# Designing a minibinder against a Hyphomicrobiales methyltransferase

The target was an S-adenosyl-L-methionine-dependent methyltransferase from Hyphomicrobiales.

Target sequence: MAAVENVSDTAFWVAHYRARESARPDALFHDPLAERLSGTHGDAIARAIPGGVMTGWIVSLRTIIIDDFLRYAIGQGVDLILNLGAGLDTRPYRLDALDQKVTWVEVDYPAMIAYKEKQLASETPRCRLERVKLDLADPVARRSFLAGMNARSKNILVLTEGVLPYLSNEAVGALADDLHRQSNVRFWIADYMSSQALRFRRRFSRRHLRNAAFKFAPDDWFAFFDSRGWQCSDMHYYLEEATKVHRPLHLPLPFRIMMFLRWLASTPAQRKQAGKFAGFALLVPKVA

Starting binder, 64 residues: MTDDEKEMLKILAEALKLRPEFGSNLEELNWQLDQIEKSPIKLKEEYKYYAMFVFYLFASPDED

Predicted structure:
Amino acid sequence: MAAVENVSDTAFWVAHYRARESARPDALFHDPLAERLSGTHGDAIARAIPGGVMTGWIVSLRTIIIDDFLRYAIGQGVDLILNLGAGLDTRPYRLDALDQKVTWVEVDYPAMIAYKEKQLASETPRCRLERVKLDLADPVARRSFLAGMNARSKNILVLTEGVLPYLSNEAVGALADDLHRQSNVRFWIADYMSSQALRFRRRFSRRHLRNAAFKFAPDDWFAFFDSRGWQCSDMHYYLEEATKVHRPLHLPLPFRIMMFLRWLASTPAQRKQAGKFAGFALLVPKVA
Amino acid sequence: MTDDEKEMLKILAEALKLRPEFGSNLEELNWQLDQIEKSPIKLKEEYKYYAMFVFYLFASPDED
């Protein structure tokens, strides 16, 4: 039986690595609820899927990148955060920028919401927290939800973490259009993957993640969103962030040697593109 | 270092020696990945993952 049977299982996998980061003496963040949410299910997935050093490194870096984007946006007056496909995210209970002036709305499938509510029933969020059971693939329900959110705040941020890669280009485009129609959505935090990162993940997925294949594959990631009214205002790549926070990718020594030799044999253009392998973007509506 | 890790190092070294990363084109990359995937060492799935990452990290960002 495959260790990951559906996209929702990846939430347990990701939570496992947030718990591992939090247990480090040099932790980049502390997520005390991640271990409880991940449980033995997340442990089993992490043991079954190769590349845990890399996955853990990515999860740690994207967590602090998104945390920093959230701190920035709240400082700019965001008081309503829509976490679409929230999974097992615990930021409402841990993120230092959150207080009772901010509303955090988590959207996911009923089963995920029910699990999370059960596990976290005794915990007190730092902000006003709402959980909404909604299939984001239903465009009528999605548009109704977004219109309702748009009426509640002048400064809205949307977070999609680990969601866009699993959607078709058409579905991501439709979501981008629906978000852009909302006049009060000021920020959108979204996953970025270069073409080489996508090719790597798709080759890996054929062997280990067949039930959670990446579908989103635009020809030009930035142009895709730009054509739908979204420009990138800030971009944080994992390799650059790792340097900033002194968290190098500690692959086993043979692969570190191989990486160095590949770097030496590479052109300046290839080195530049390697630095932009993957990351997270802060998107804003284009100024007309 | 385990016997499996030593065998993976031999496969990687041979792939690098035979095709140094001059140009780092798709044909060379595919050949290197095929050598890794054809390895009889079952315990190397984690190492196959890391090798693929290193090769794709510096691959040409062509338009396909």

All structures here were modeled, so every effect on binding is a prediction, not a measurement.

## Helix 3 and the helices beside it

The first variant, E46F, sharply decreased predicted affinity relative to the starting binder, our initial template. In helix 3 of the binder, E46 had only grazed the target's P50 and G51. With phenylalanine there, the complex could not be modeled reliably. A bulky, nonpolar ring may be a poor substitute for a flexible, charged side chain at this edge, but so light a contact does not explain so large a loss. We kept the template.

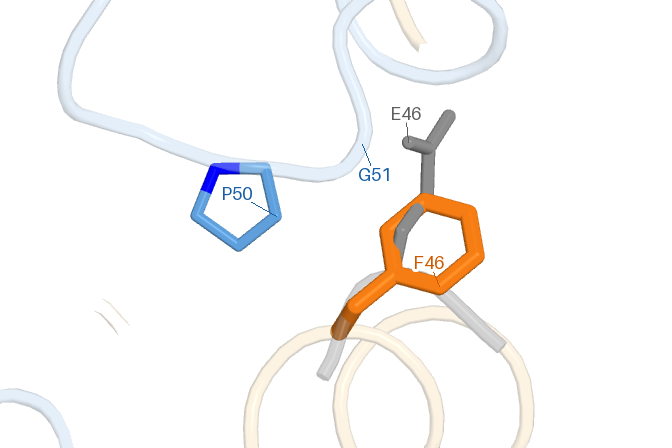
The binder's E46F beside target P50 and G51, with the old side chain in gray, the new one in orange and target residues in blue. Dashes in these pictures mark polar contacts in a single prediction; the text goes by what most predictions agree on, which may be fewer bonds.

With L9V/E21A, predicted affinity stayed about the same. Both positions lie in helix 1. L9 had rested against the target's P254, and the shorter valine lost that contact. Position 21 had no consistent partner on the target as either glutamate or alanine. The contact with P254 therefore seemed dispensable, but with nothing gained, neither substitution was carried forward.

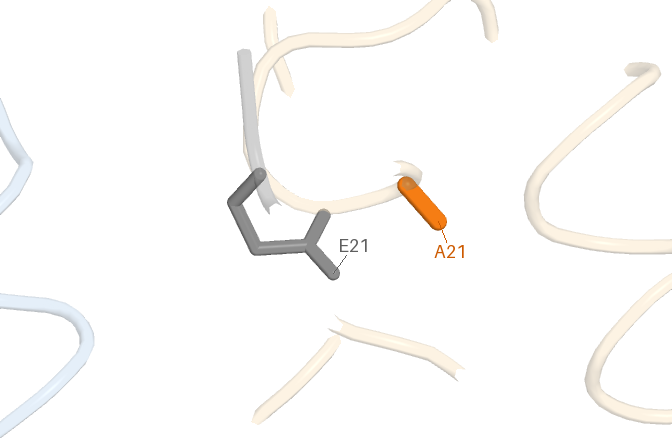
E21A, with the old binder laid onto the new pose and no target residue near enough to draw.

E37K/L57R also left predicted affinity essentially unchanged. In helix 2, reversing the charge at position 37 removed a salt bridge to the target's R203, and the binder's D34 lost its bridge to that arginine too. In helix 3, R57 kept the leucine's contacts with target M259, A274 and F277, reached L239, and formed a hydrogen bond to the backbone of A274. Arginine has a long hydrocarbon stem, which can plausibly stand in for leucine while its tip finds a polar partner. Gains and losses may have canceled, and the template stayed.

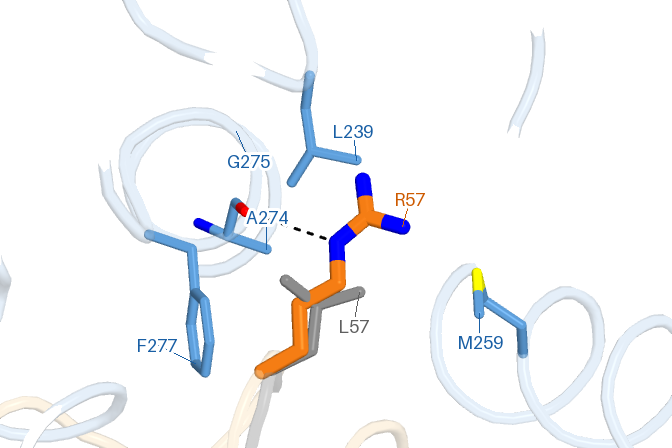
L57R among target L239, M259, A274, G275 and F277.

Next came E45D/F53Y, with no appreciable effect on predicted binding. Both residues belong to helix 3. The shorter D45 still touched the target's P50 and H208 and kept the hydrogen bond to H208, but it lost the salt bridge to R207. Y53 occupied the phenylalanine's hydrophobic site among target M54, F200, L249 and F277, and also touched M259. The site apparently had room for a hydroxyl on the ring. The pair was not adopted.

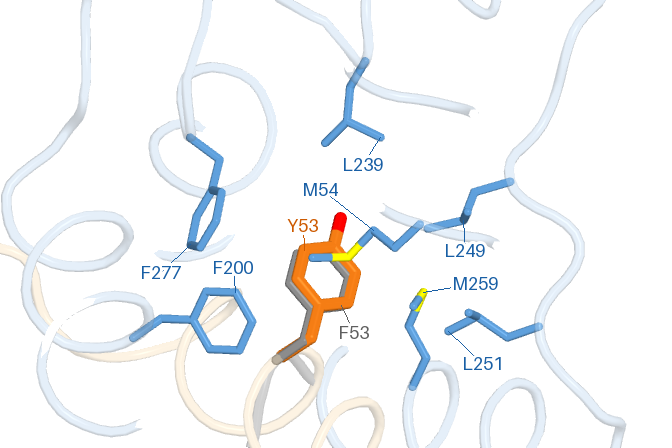
F53Y surrounded by target M54, F200, L239, L249, L251, M259 and F277.

L57E/D64T was predicted to diminish binding. No dependable model of the complex emerged, so only the old contacts can guide us. D64, at the binder's C-terminus, had no stable target contact, whereas L57 lay against target M259, A274 and F277. That makes E57 the likelier cause, although it was not tested alone. Arginine had been accommodated here, so charge as such was probably not the obstacle. Glutamate has less hydrocarbon to offer and would hold its carboxylate close to a nonpolar surface. The variant was dropped.

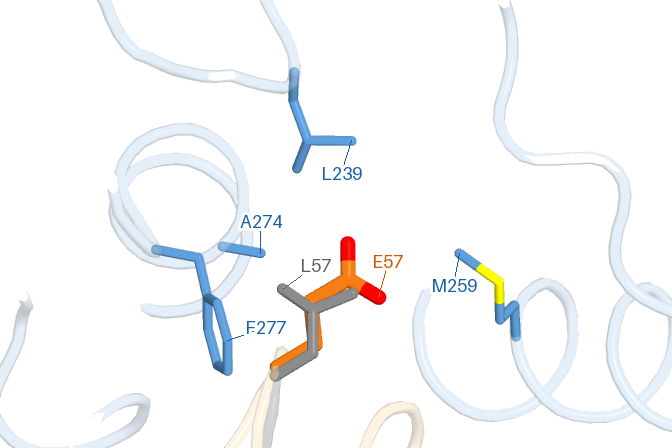
L57E near target L239, M259, A274 and F277.

## Around the target's arginines

For M52D/D62K, predicted affinity held roughly level. M52, in helix 3, had leaned against the target's F200 and R203. Aspartate kept both contacts and added a salt bridge to R203, a natural partner for an acid. Meanwhile, in the binder's C-terminal loop, K62 gave up the aspartate's salt bridge to target R199 and only brushed S195. One ion pair was in effect traded for another, which may account for the flat result. The template remained as it was.

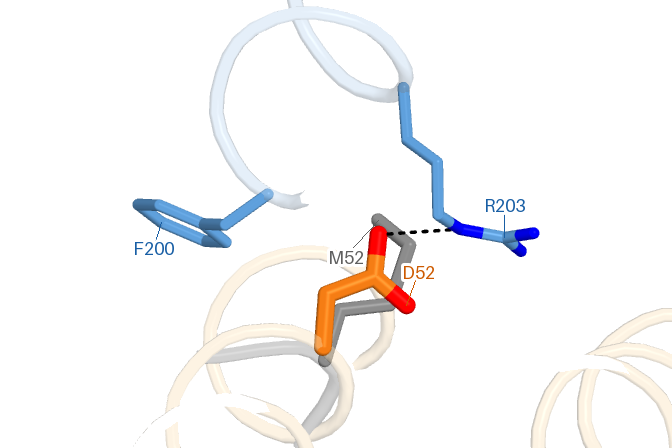
M52D next to target F200 and R203.

Predicted binding hardly moved with E21Y/Q32E. Position 21 again made no lasting contact, even with a large aromatic side chain. In helix 2, Q32 had no regular partner, and glutamate came only into glancing contact with the target's R262. Opposite charges were near each other, but no salt bridge formed, and we carried neither substitution forward.

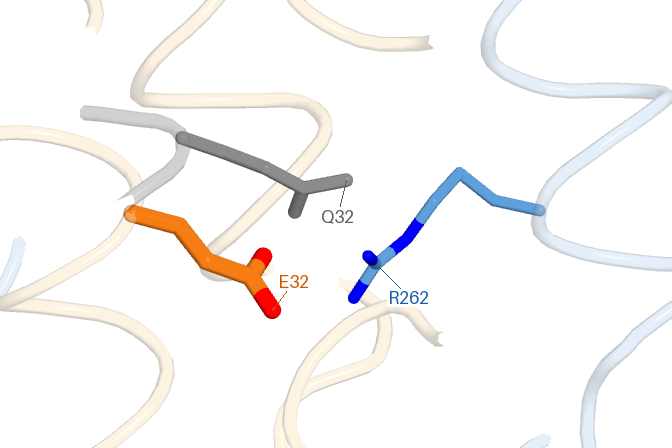
Q32E and target R262.

S24N/Y56S made little difference to predicted affinity. S24, in the loop between helices 1 and 2, had skimmed the target's R262 and Q270, and asparagine lost that slight contact. In helix 3, Y56 had lain across target R199, F200 and R203, while the much smaller serine touched F200 and F277. The binder's L26 and L29 also gained contacts with target Q196, perhaps making up for the missing ring. An aromatic residue at 56 thus appeared optional, though the template kept its tyrosine.

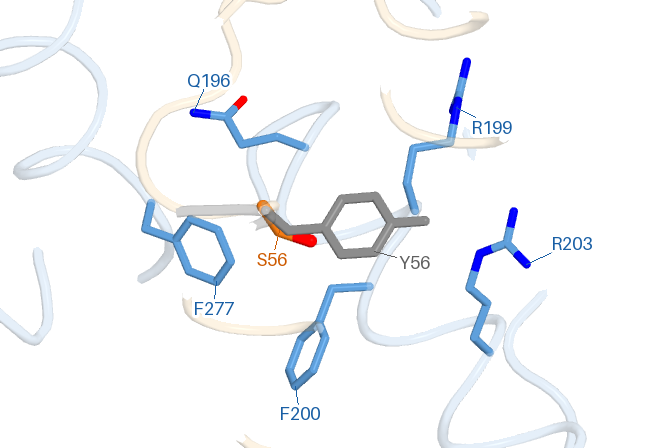
Y56S with target Q196, R199, F200, R203 and F277.

## The hydrophobic face of helix 3

The single substitution V54W decreased predicted affinity. The binder's V54 had sat against the target's M258 and M259, and with tryptophan the binder could not be placed with any certainty. Both side chains are hydrophobic, so size is the natural suspect. Valine probably fitted a tight space against the methionines, where an indole would push the helix away from the target. We retained V54.

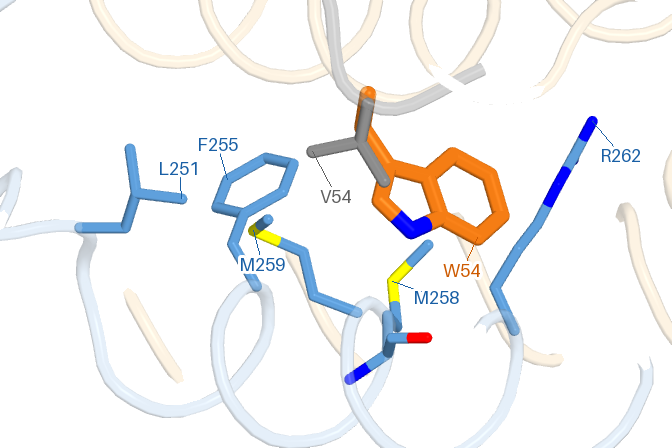
V54W beside target L251, F255, M258, M259 and R262.

A steep decrease in predicted affinity followed Y50V/F58W. This variant altered two well-embedded aromatic residues and gave no trustworthy complex. Y50 had contacted the target's G51, V53, L251, P252 and F255, with a hydrogen bond to the backbone of V53. F58 had nestled among target M259, R262, W263 and A274, its backbone hydrogen-bonded to Q270. Valine would probably leave a gap at the first site, and tryptophan might crowd the second. Either or both could be responsible, and the pair was discarded.

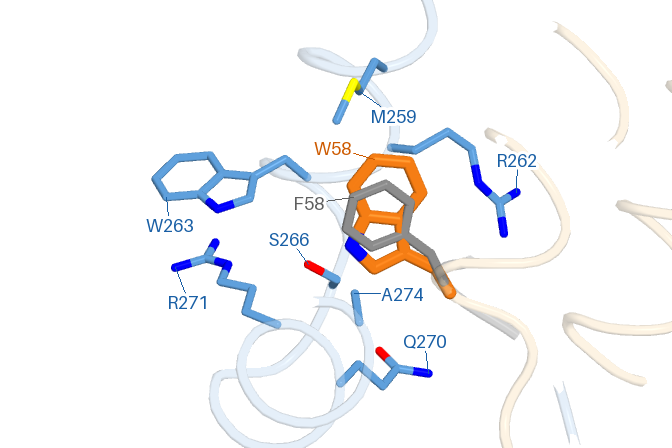
F58W among target M259, R262, W263, S266, Q270, R271 and A274.

## Helix 2, the C-terminal loop and helix 1

Q32M/L33K was predicted to boost binding greatly. In helix 2, M32 reached the target's M258, a nonpolar contact that neither glutamine nor glutamate had made. K33 was less intuitive, since it replaced a leucine resting on target R203 with a positive charge near R203 and R207. The binder's D34 and E37 also lost their salt bridges to R203. Elsewhere, binder L12, E46 and Y47 gained contacts with target I257, P50 and P252, respectively.

One reading is that the binder settled more snugly onto the hydrophobic surface, outweighing the poorer electrostatics. Neither substitution was tested alone, so the credit belongs to the pair. This variant became the template.

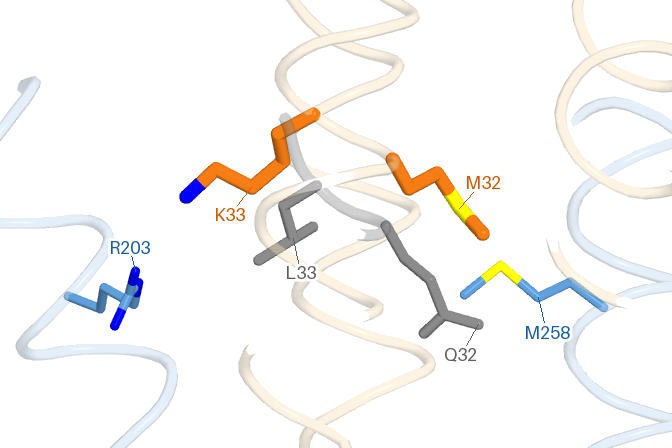
Q32M and L33K with target M258 and R203, the old binder laid onto the new pose.

Against this new template, A13S/S60G strongly decreased predicted affinity. A13, in helix 1, had no persistent contact with the target. S60, in the loop after helix 3, had made a backbone hydrogen bond to the target's R199. The variant yielded no reliable bound structure. Serine is less favorable to a helix than alanine, and glycine loosens a backbone, but this result alone could not separate those possibilities. The template was unchanged.

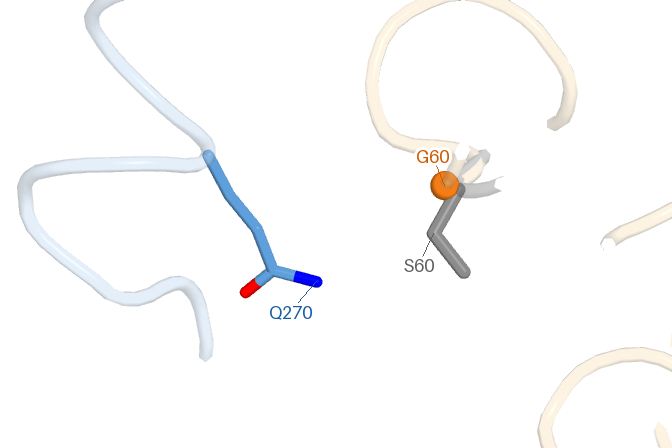
S60G, from the A13S/S60G variant, near target Q270.

S60G on its own was also predicted to diminish binding severely, so A13S was not needed for a large loss. The backbone hydrogen bond to target R199 survived. Farther away, the binder's M32 lost target M258 and its L12 lost I257, although its F53 gained L251 and M259. The local contact did not explain the outcome. Glycine's extra freedom may have made the end of helix 3 less well defined, and S60 stayed.

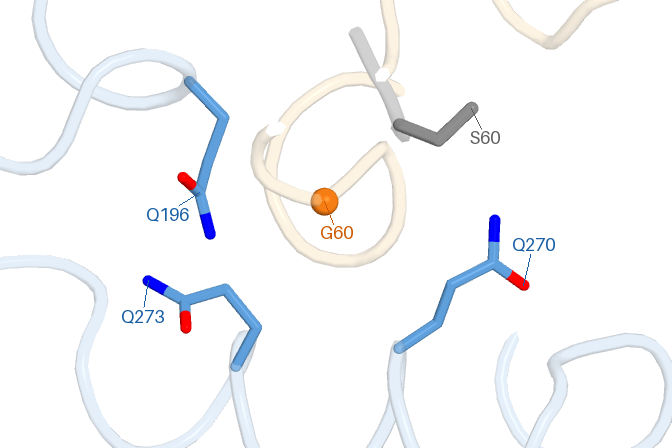
S60G alone, with target Q196, Q270 and Q273.

With N25P/S60G, predicted affinity again fell far below the template's. At the start of helix 2, N25 had been at the fringe of the target's R262, and proline instead touched A265. G60 still bonded to target R199 through its backbone, while the binder's L12 lost its contact with M258. Proline often suits the first turn of a helix, but whatever it contributed did not offset the glycine. This variant was set aside too.

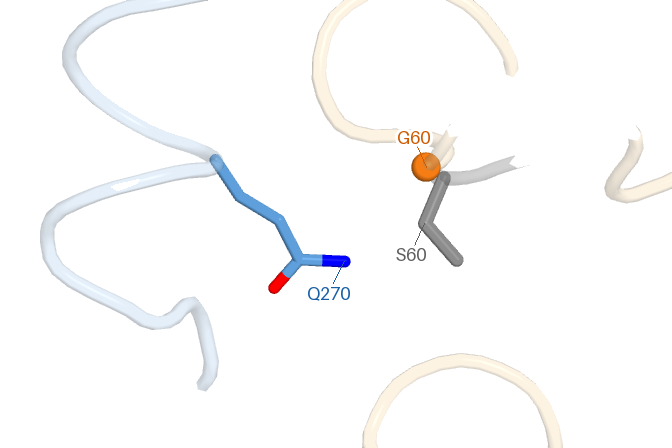
S60G, from the N25P/S60G variant, near target Q270.

R19Y increased predicted affinity. Neither arginine nor tyrosine at this helix 1 position held a consistent contact with the target, so the effect appeared indirect. New contacts arose elsewhere, between binder E5 and target P252, binder F53 and target L251, and binder Y56 and target F277. Removing a positive charge near an arginine-rich surface might have helped, as might altered packing within the binder, but the contacts did not settle the cause. The substitution was kept.

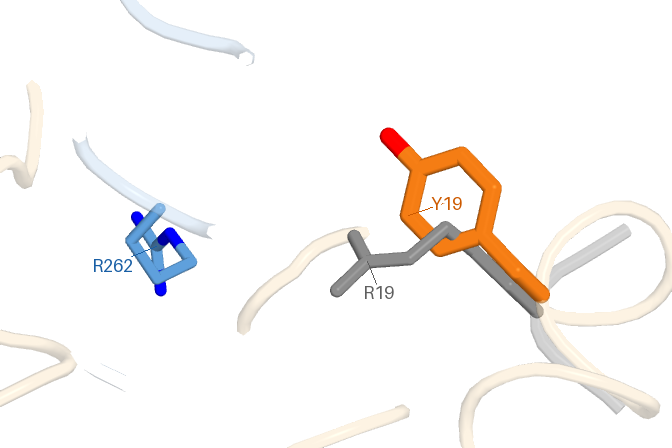
R19Y with target R262.

## The whole interface

The best design overall carried R19Y/Q32M/L33K. Its predicted affinity was far higher than the starting binder's, and its interface was modeled with confidence.

Final binder: MTDDEKEMLKILAEALKLYPEFGSNLEELNWMKDQIEKSPIKLKEEYKYYAMFVFYLFASPDED

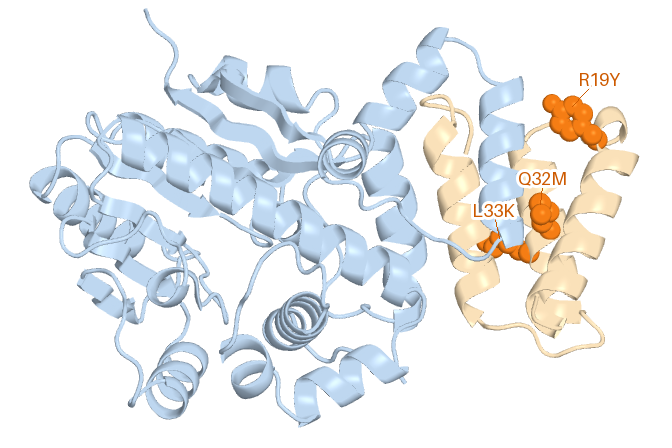
The final complex, with the target in pale blue, the binder in pale orange and side chains that differ from the start as orange spheres.

So what did this target want? The predictions favored a hydrophobic face on the binder's helix 3, with aromatic residues at 50, 53 and 58, a compact valine at 54, and leucine or another side chain with ample hydrocarbon at 57. These covered the target's M54, F200, L249, L251, F255, M258, M259, W263 and F277. Alongside them, the predictions favored M32 against target M258, in combination with K33, and tyrosine at 19 and serine at 60 for reasons that seemed indirect.

Individual salt bridges to the target's arginines appeared expendable, and binder positions 21, 52 and 56 tolerated very different side chains in the variants tried. The predictions argued against phenylalanine at 46, tryptophan at 54, glycine at 60 and the Y50V/F58W combination, and probably against glutamate at 57.